A binder to this site has to cover exposed hydrophobic side chains while accommodating the carboxylates scattered among them, on a surface that is part helix and part strand. The target was an HPt domain-containing protein from unclassified Candidatus Dadabacteria, possibly one domain of a larger chain, and the binder was a 124-residue nanobody. Every structure and every verdict on binding here came from computation, not from experiment.

Target sequence: MPEKRYTKEVVYVDPDFMDLIPFFLESRHNDILNIRECIKRVDLKEAQRLGHGMKGAGGGYGFQEISRIGKGIEEAAKAGNTALIEEALGMLDEYLSVVEVVPGKSEMLD

Starting nanobody: QVQLVESGGGLVQAGGSLRLSCAASRRTDGVSYMAWFRQAPGKEREFVAKIWWGGSLTTYGDSVKGRFTISRDKGKNTVYLQMDSLKPEDTAVYYCAARRTVGLSTSPERYDYWGQGTQVTVSS

Backbone model:
């Protein structure tokens, strides 16, 4: 198999927000499906909107790579470049498959 | 220091049902997901289902979706797998597992604690 683009990605989040993270990650997976549907029906304005939202949500939760990918989707959709959108969706899928989220700010050892 | 013990395995005819239980014998603080995996002879360990320990968010493997239901009783530190419409290809050793990190991966290597397994055999 070809070597994956992402091999190990760890994100630290505030322990108080950990209960939100499973739903946040599932929402990003759903974004992949929704944006692919947008491409199929050539609704690039909606793809742009979803990319913009992903950029903001990624930044807000501290997932810089998700924010970067969302920005890339937004820009590709604005430019009408569906090949770049598909590439970004592939990157997002790979990232989500390997990202592991750990509570941060904890100074406690076991 | 989570210790996991599976029970409820056995022999059942195709089309039948079986319910597996997995009791955690110690505290589950820090556990993010509880999950079921299975392994048939000569095959790789396969993801079956997982449940977010903080709530009810569930994920299923494609081969069992619609037939199996994972659930939990947090008060009893127990996770269940209700298996309906069983097929001979469901025959395997079923393992309970737990992990500490949060992620979408269903890879066994992400799971920190494992039970000893319980045999499920589905006859034609």
């Amino acid at each position: 198999m070809p070597e994956k683009r992402y091999t190990k990605e760890v994100v630290y989040v505030d322990p108080d927000f950990m209960d939100l993270i499973p739903f946040f990650l599932e929402s990003r997976h759903n974004d992949i499906l929704n944006i692919r549907e947008c491409i199929k029906r050539v609704d690039l304005k909606e793809a742009q909107r979803l990319g913009h939202g992903m950029k903001g949500a990624g930044g807000g939760y501290g997932f810089q790579e998700i924010s970067r990918i969302g920005k890339g989707i937004e820009e590709a959709a604005k430019a009408g470049n569906t090949a770049l959108i598909e590439e970004a969706l592939g990157m997002l899928d790979e990232y989500l498959s390997v990202v592991e989220v750990v509570p941060g700010k904890s100074e406690m050892l076991d | 220091q989570v210790q996991l013990v599976e029970s409820g395995g056995g022999l059942v005819q195709a089309g039948g049902s079986l319910r597996l239980s997995c009791a955690a014998s110690r505290r589950t603080d820090g556990v993010s997901y509880m999950a079921w995996f299975r392994q048939a002879p000569g095959k790789e360990r396969e993801f079956v289902a997982k449940i977010w320990w903080g709530g009810s968010l569930t994920t299923y493997g494609d081969s069992v979706k619609g037939r199996f239901t994972i659930s939990r009783d947090k008060g009893k530190n127990t996770v269940y797998l209700q298996m309906d419409s069983l097929k001979p290809e469901d025959t395997a050793v079923y393992y309970c597992a737990a992990r500490r990190t949060v992620g979408l991966s269903t890879s066994p290597e992400r799971y920190d604690y494992w039970g000893q397994g319980t045999q499920v055999t589905v006859s034609s």

Residues are numbered sequentially along each chain, not by an antibody scheme. In the starting model, the nanobody's CDR2 lay against a helical stretch of the target, with W52 on D19 and P22, and L57 on P22 and F23. In CDR3, V102 packed against the target's M18, I21 and P22 and made a backbone hydrogen bond to its strand residue V101, while L104 rested on the target's L25, E26 and L96. The nanobody's R99, T101 and R110 converged on the target's E100. Each mutant was compared with its parent, the best design up to that point, and all mutations were in the nanobody.

L104R, in CDR3, ranked higher than the starting design. The leucine had packed on the target's L25, E26 and L96. Arginine gave up L96 but kept the other two, reached H29 and formed a salt bridge with E26. Its aliphatic stem could still cover L25 while its guanidinium paired with the carboxylate, which probably suited this mixed patch better. The mutant became the parent.

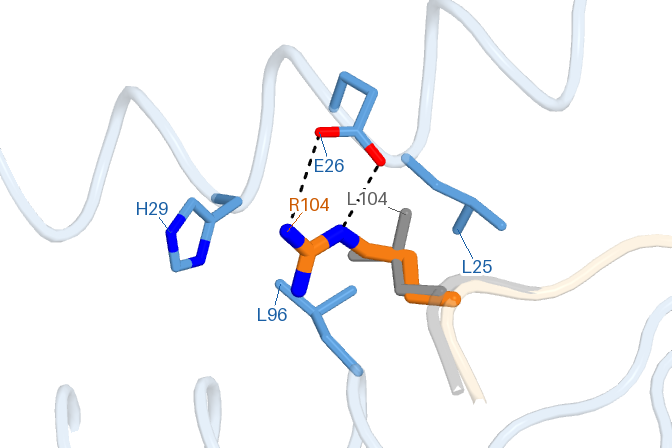
L104R beside the target's L25, E26, H29 and L96, with the old side chain in gray, the new one in orange and target residues in blue. In every panel, a dashed line is a polar contact in that particular model; the text follows the consensus of the predictions, so the two can differ.

With V102T, predicted affinity decreased. Threonine kept the backbone hydrogen bond to the target's V101 and the packing on I21 and P22, but lost M18. The two side chains are nearly the same shape, so the likely cost was putting a hydroxyl in place of a methyl among nonpolar neighbors. Valine stayed.

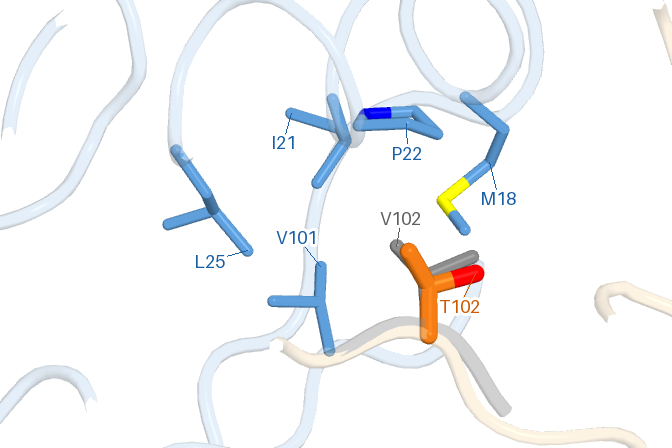
V102T with the target's M18, I21, P22, L25 and V101.

S32Y+R99K was predicted to be advantageous. In CDR1, S32 had made no steady contact, whereas the tyrosine reached the target's M18. In CDR3, lysine preserved the salt bridge that arginine had made with the target's E100. An aromatic ring against methionine is a plausible source of the gain, but this mutant could not separate the two mutations. Both were carried forward, giving a parent with Y32, K99 and R104.

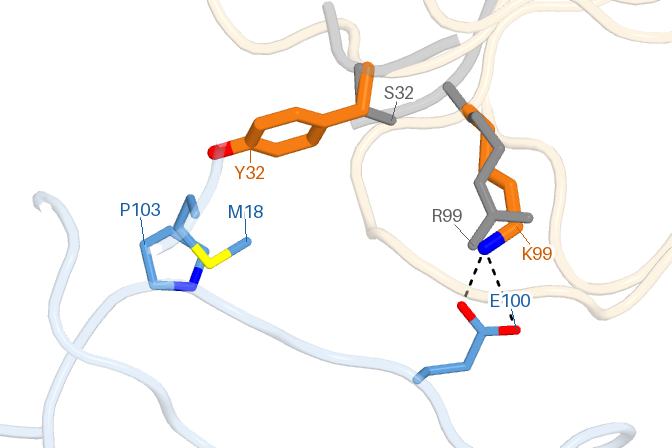
S32Y+R99K with the target's M18, E100 and P103.

S105L ranked far lower. The CDR3 serine had only grazed the target's L96, S97 and E100, and with leucine there the complex could no longer be modelled with confidence. There may have been too little room for a larger side chain, or the loop may have depended on serine for its shape.

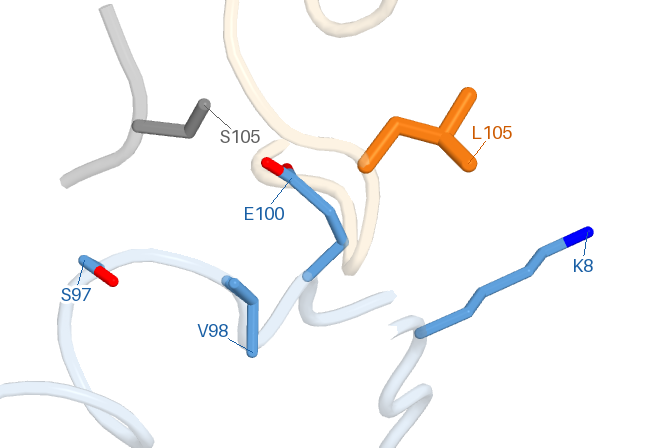
S105L laid onto the parent's pose, with the target's K8, S97, V98 and E100.

L57N was predicted to be tolerated, with essentially no change in rank. In the parent, this CDR2 leucine lay on the target's P22 and E26, and asparagine made no steady contact at all. Elsewhere, the nanobody's Y32 picked up the target's P103, and R104 lost its packing on E26. The leucine's contacts apparently counted for little, but with nothing gained the parent was kept.

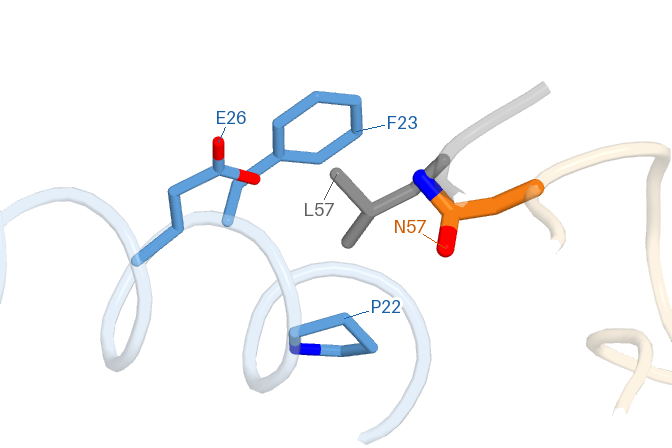
L57N with the target's P22, F23 and E26.

Predicted affinity decreased sharply with Y32D. Where tyrosine had packed on the target's M18, aspartate hardly reached it. A short, charged side chain is a poor partner for methionine, and negative charge may also have been unwelcome at such an acidic site.

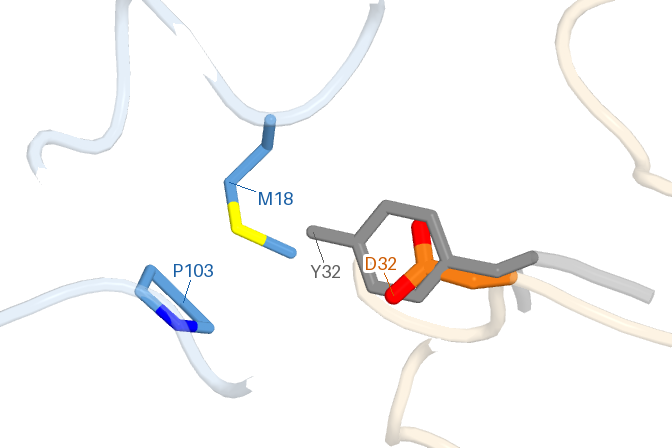
Y32D with the target's M18 and P103.

W52E+R104T was predicted to be severely damaging. The tryptophan had covered the target's D19, P22 and F23, and glutamate retained only the latter two. At 104, arginine's packing on L25, E26 and H29, its salt bridge to E26 and its hydrogen bond to H29 all gave way to a threonine hydrogen bond with the backbone of the target's L96. The nanobody's S56 settled on the target's F23, evidently without making up the loss. Either mutation could have been responsible, since one put an acid near D19 and the other took away the partner of E26.

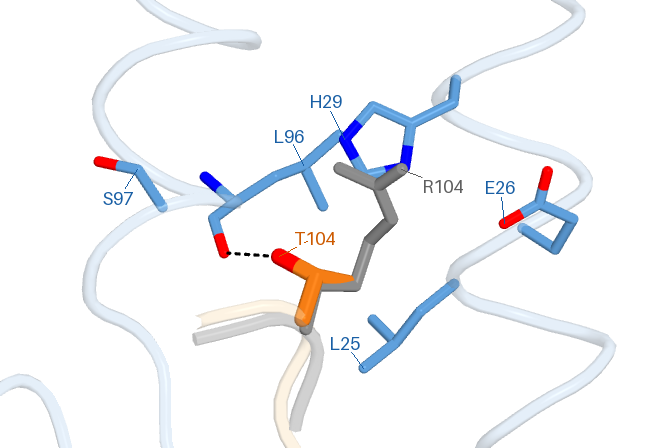
R104T from the double mutant, with the target's L25, E26, H29, L96 and S97.

Y32L+S105V also ranked far below the parent. No reliable pose emerged, so there were no new contacts to compare with the tyrosine's packing on the target's M18 or the serine's glancing approach to L96, S97 and E100. The earlier result with S105L cast suspicion on the valine, but the loss could not be assigned to either mutation.

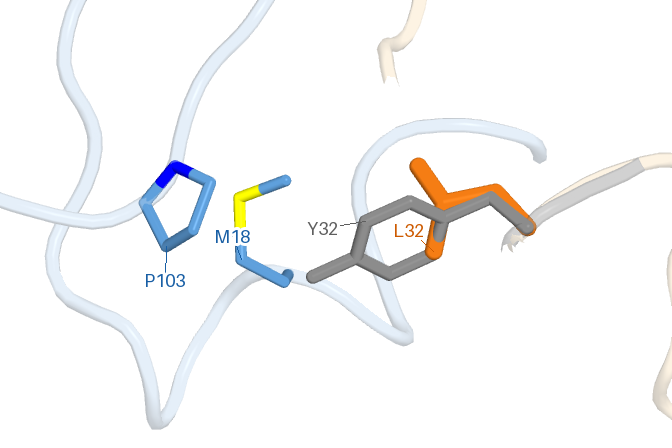
Y32L from the double mutant, laid onto the parent's pose, with the target's M18 and P103.

G103Y brought a large decrease in predicted affinity. This CDR3 glycine sat between the nanobody's V102 and R104, just brushing the target's L25, V99 and E100, and the tyrosine mutant could not be placed convincingly. A ring probably did not fit where the main chain ran so close to the target, and the loop may also have needed backbone angles that glycine adopts most easily.

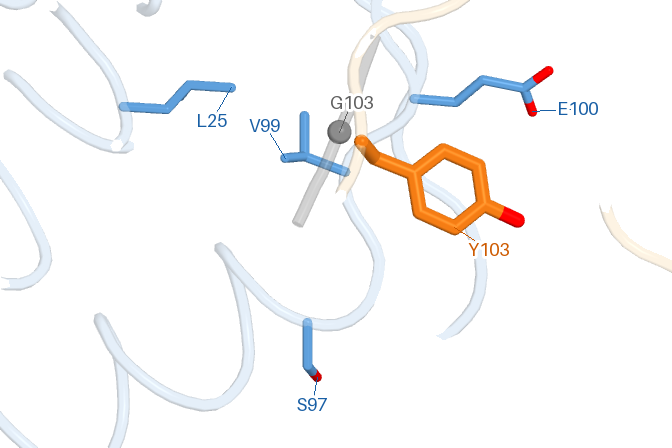
G103Y with the target's L25, S97, V99 and E100.

Y32H ranked lower, though by less than Y32D had. Histidine still packed on the target's M18, so the contacts alone did not explain the decline. Its smaller, more polar ring presumably covered the methionine less well than tyrosine did.

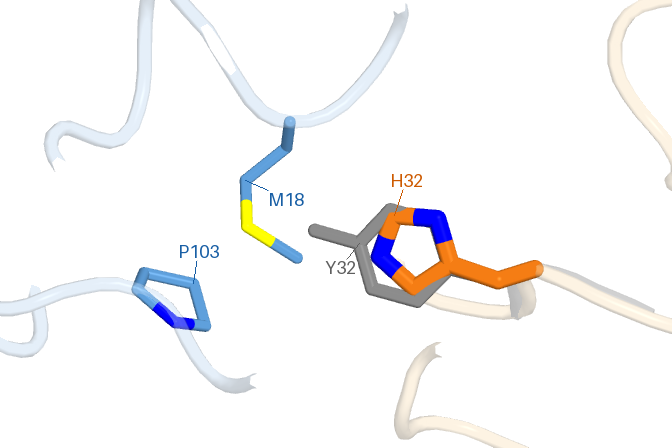
Y32H with the target's M18 and P103.

T101A left predicted affinity about where it was. The CDR3 threonine had hydrogen-bonded to the target's E100 and packed on the target's V102, whereas alanine only skimmed these residues and V101. The nanobody's Y32 gained the target's P103, and both L57 and R104 lost their packing on E26. The hydrogen bond seemed dispensable, perhaps because the nanobody's K99 and R110 already offered E100 charged partners. Threonine was retained.

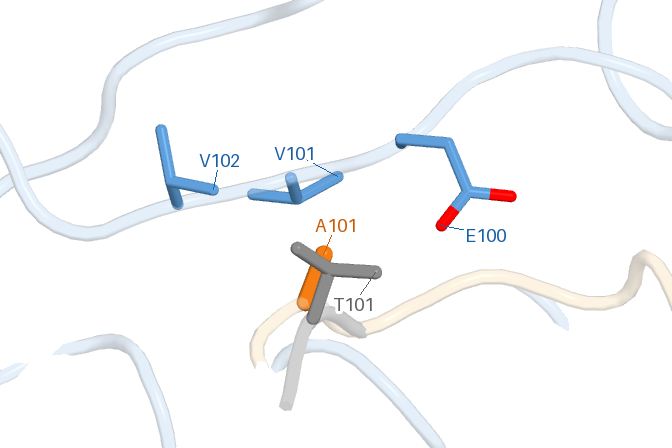
T101A with the target's E100, V101 and V102.

L57S ranked level with the parent and was not adopted. Like asparagine, serine gave up the target's P22 and E26, and again the nanobody's Y32 gained P103 while R104 lost its packing on E26. Two polar replacements had now shed the leucine's contacts at no apparent cost, which marked this position as peripheral.

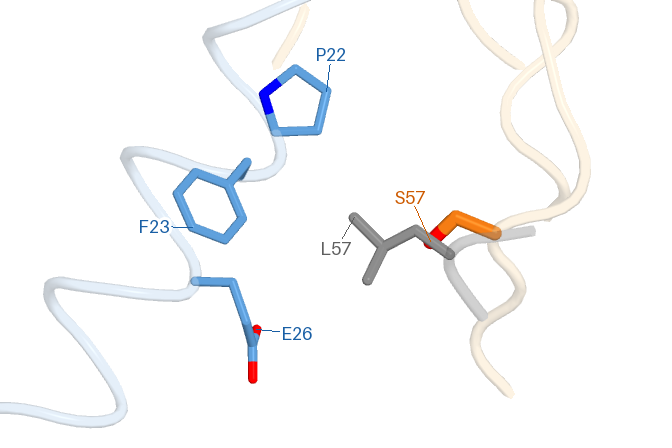
L57S with the target's P22, F23 and E26.

R104T on its own was predicted to be highly damaging. Threonine still packed on the target's L25 and H29 and hydrogen-bonded to H29, and it added a hydrogen bond to the backbone of L96. It had no contact with E26, however. The nanobody's L57 also left that glutamate, while Y32 gained the target's P103. Both leucine and arginine at 104 had reached E26, and arginine had paired with its charge, so lost reach and a lost salt bridge were the likely reasons. This mutation was thus enough for a large drop without W52E, whose own cost remained unknown.

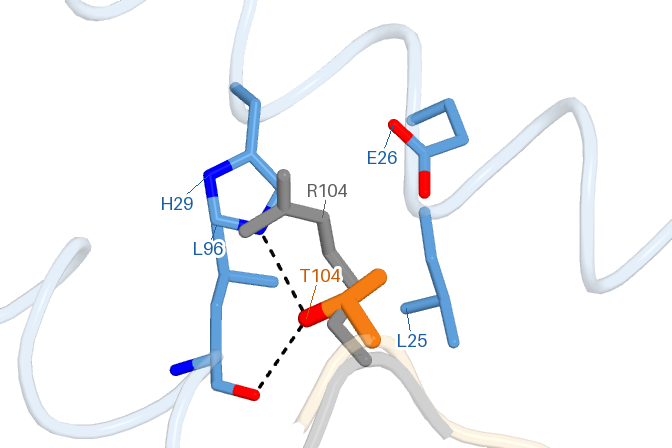
R104T with the target's L25, E26, H29 and L96.

R110K was tolerated in the predictions, ranking about the same. Lysine kept this CDR3 position packed on the target's E100 but lost arginine's salt bridge, and the nanobody's Y32 once more picked up the target's P103. With K99 also available to the glutamate, a second ion pair may have added little. The parent kept its arginine.

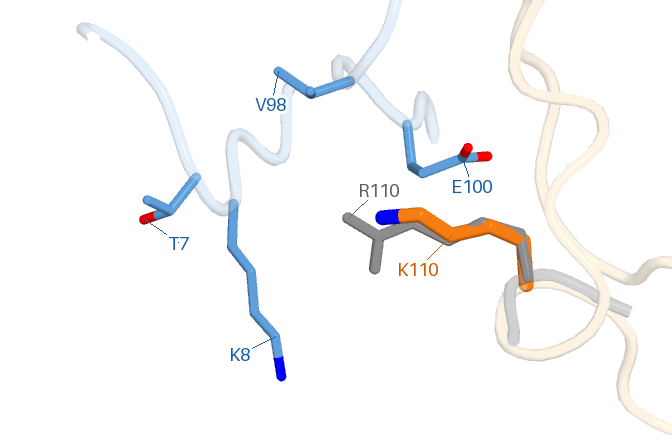
R110K with the target's T7, K8, V98 and E100.

V102W ranked much lower. Valine had fitted against the target's M18, I21 and P22 with its backbone bonded to the target's V101, and tryptophan yielded no trustworthy model of the complex. The indole was probably too large to enter while that bond held. Taken with V102T, this suggested a pocket selective for both small size and nonpolar character.

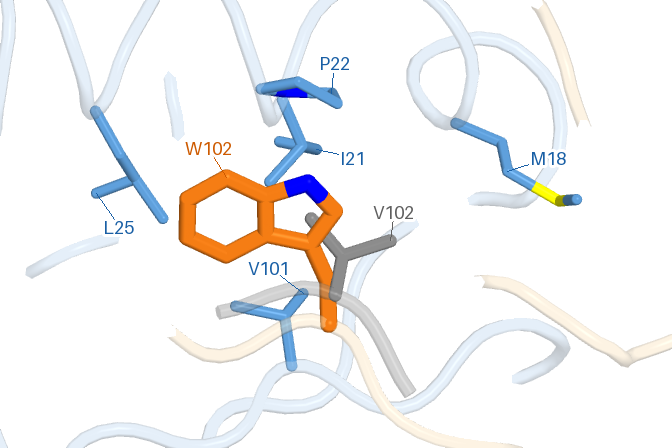
V102W with the target's M18, I21, P22, L25 and V101.

For W52R, predicted affinity decreased steeply. Of tryptophan's contacts with the target's D19, P22 and F23, arginine kept only P22, and it formed no salt bridge with D19. The disturbance spread, as the nanobody's L57 came off P22 and E26, and R104 came off L25. A broad, flat ring stacks well on proline and probably steadied the neighboring contacts in a way that a flexible cation could not.

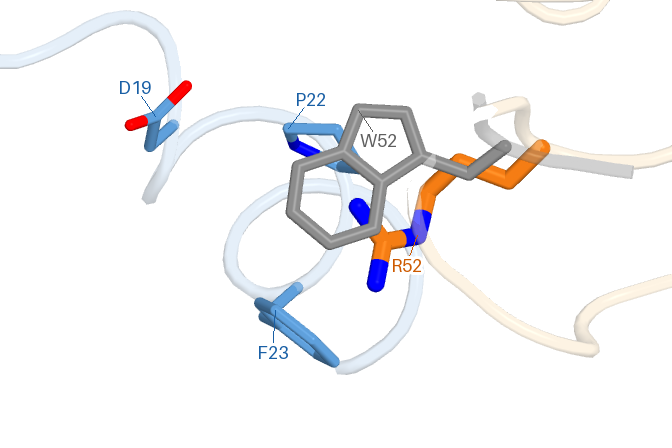
W52R with the target's D19, P22 and F23.

K99Y was predicted to be very damaging. The lysine had formed a salt bridge with the target's E100, and with tyrosine no dependable pose was found. Arginine and lysine had both served here, pointing to a preference for a long, positively charged side chain, although the ring's bulk could have mattered as much as the missing charge.

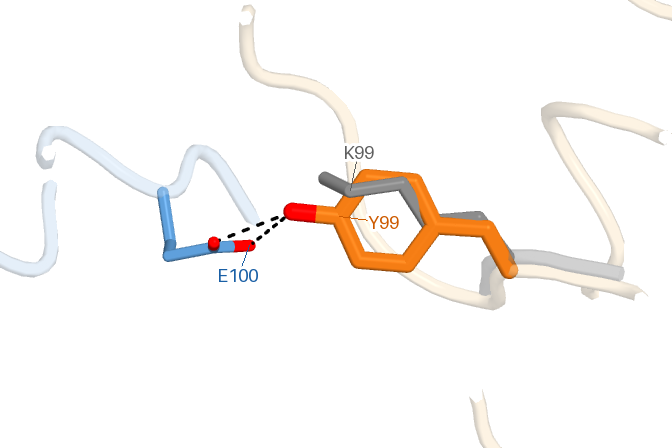
K99Y with the target's E100.

Y32G fell far in the ranking. Glycine left the target's M18 without a steady partner from this position and may also have loosened CDR1. Since glycine is neutral, negative charge was not needed for a large loss here, and the series was consistent with a preference for a sizeable ring over the methionine.

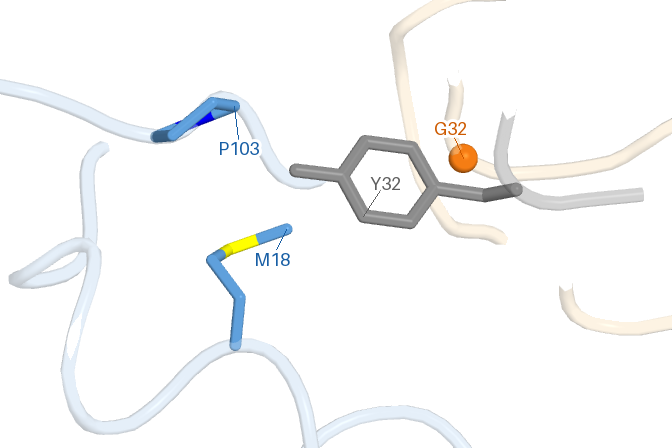
Y32G with the target's M18 and P103.

G54N, in CDR2, increased predicted affinity and was carried forward. Neither glycine nor asparagine made steady contact with the target, so any benefit appeared to be indirect. The neighboring W53 gained a hydrogen bond to the target's D19, Y32 gained P103, and L57 and R104 lost their packing on E26. Those last three shifts had also appeared in mutants that ranked no higher, leaving the W53 bond as the distinctive change. Asparagine may have favored a loop conformation that presented W53 to the aspartate.

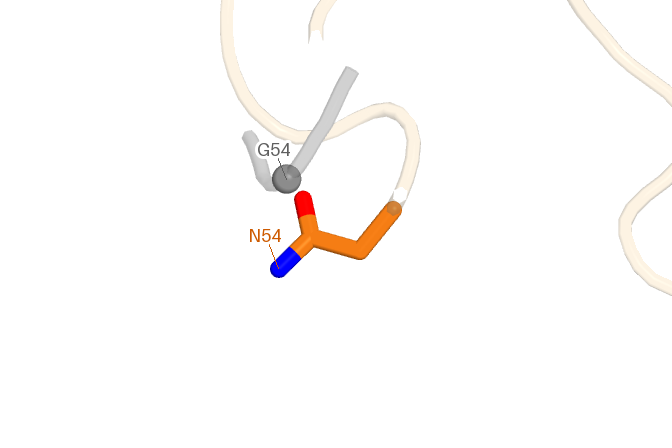
G54N, with no target residue close enough to be drawn.

That mutant, S32Y+G54N+R99K+L104R relative to the start, was the best design overall. It ranked far higher than the starting nanobody, and its interface was modelled with confidence.

Final nanobody: QVQLVESGGGLVQAGGSLRLSCAASRRTDGVYYMAWFRQAPGKEREFVAKIWWNGSLTTYGDSVKGRFTISRDKGKNTVYLQMDSLKPEDTAVYYCAAKRTVGRSTSPERYDYWGQGTQVTVSS

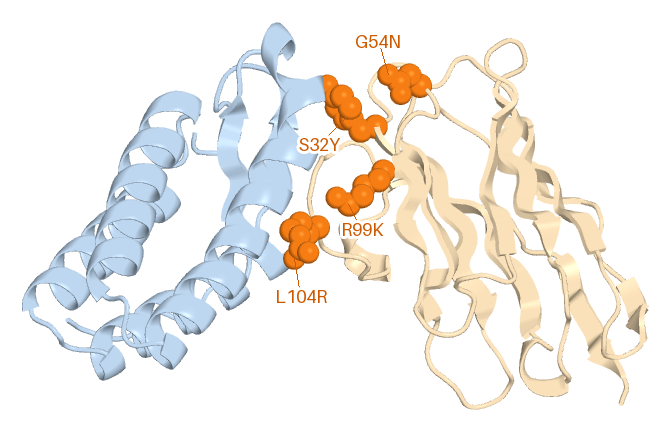
The whole final complex, with the target in pale blue, the nanobody in pale orange and the side chains that differ from the start as orange spheres.

The predictions favored a binder that covered the target's M18, I21 and P22 with well-fitted nonpolar surface and met the nearby glutamates with positive charge. That meant a small hydrophobic valine at binder position 102, its backbone paired with the target's V101, together with tyrosine at 32 over the target's M18 and P103 and tryptophan at 52 over D19 and P22. Arginine was preferred at 104, where it spanned the target's L25 and H29 and paired with E26, and lysine or arginine at 99 answered E100. Asparagine at 54 helped without touching the target, possibly through the binder's W53. Binder positions 57, 101 and 110 each accepted the replacements tried, one at a time, despite losing contacts. The changes to avoid, by these predictions, were added bulk at binder positions 102, 103 and 105, a hydroxyl at 102, small or more polar replacements for the tyrosine at 32, arginine at 52, and the exchange of the cation at 99 for tyrosine or the one at 104 for threonine.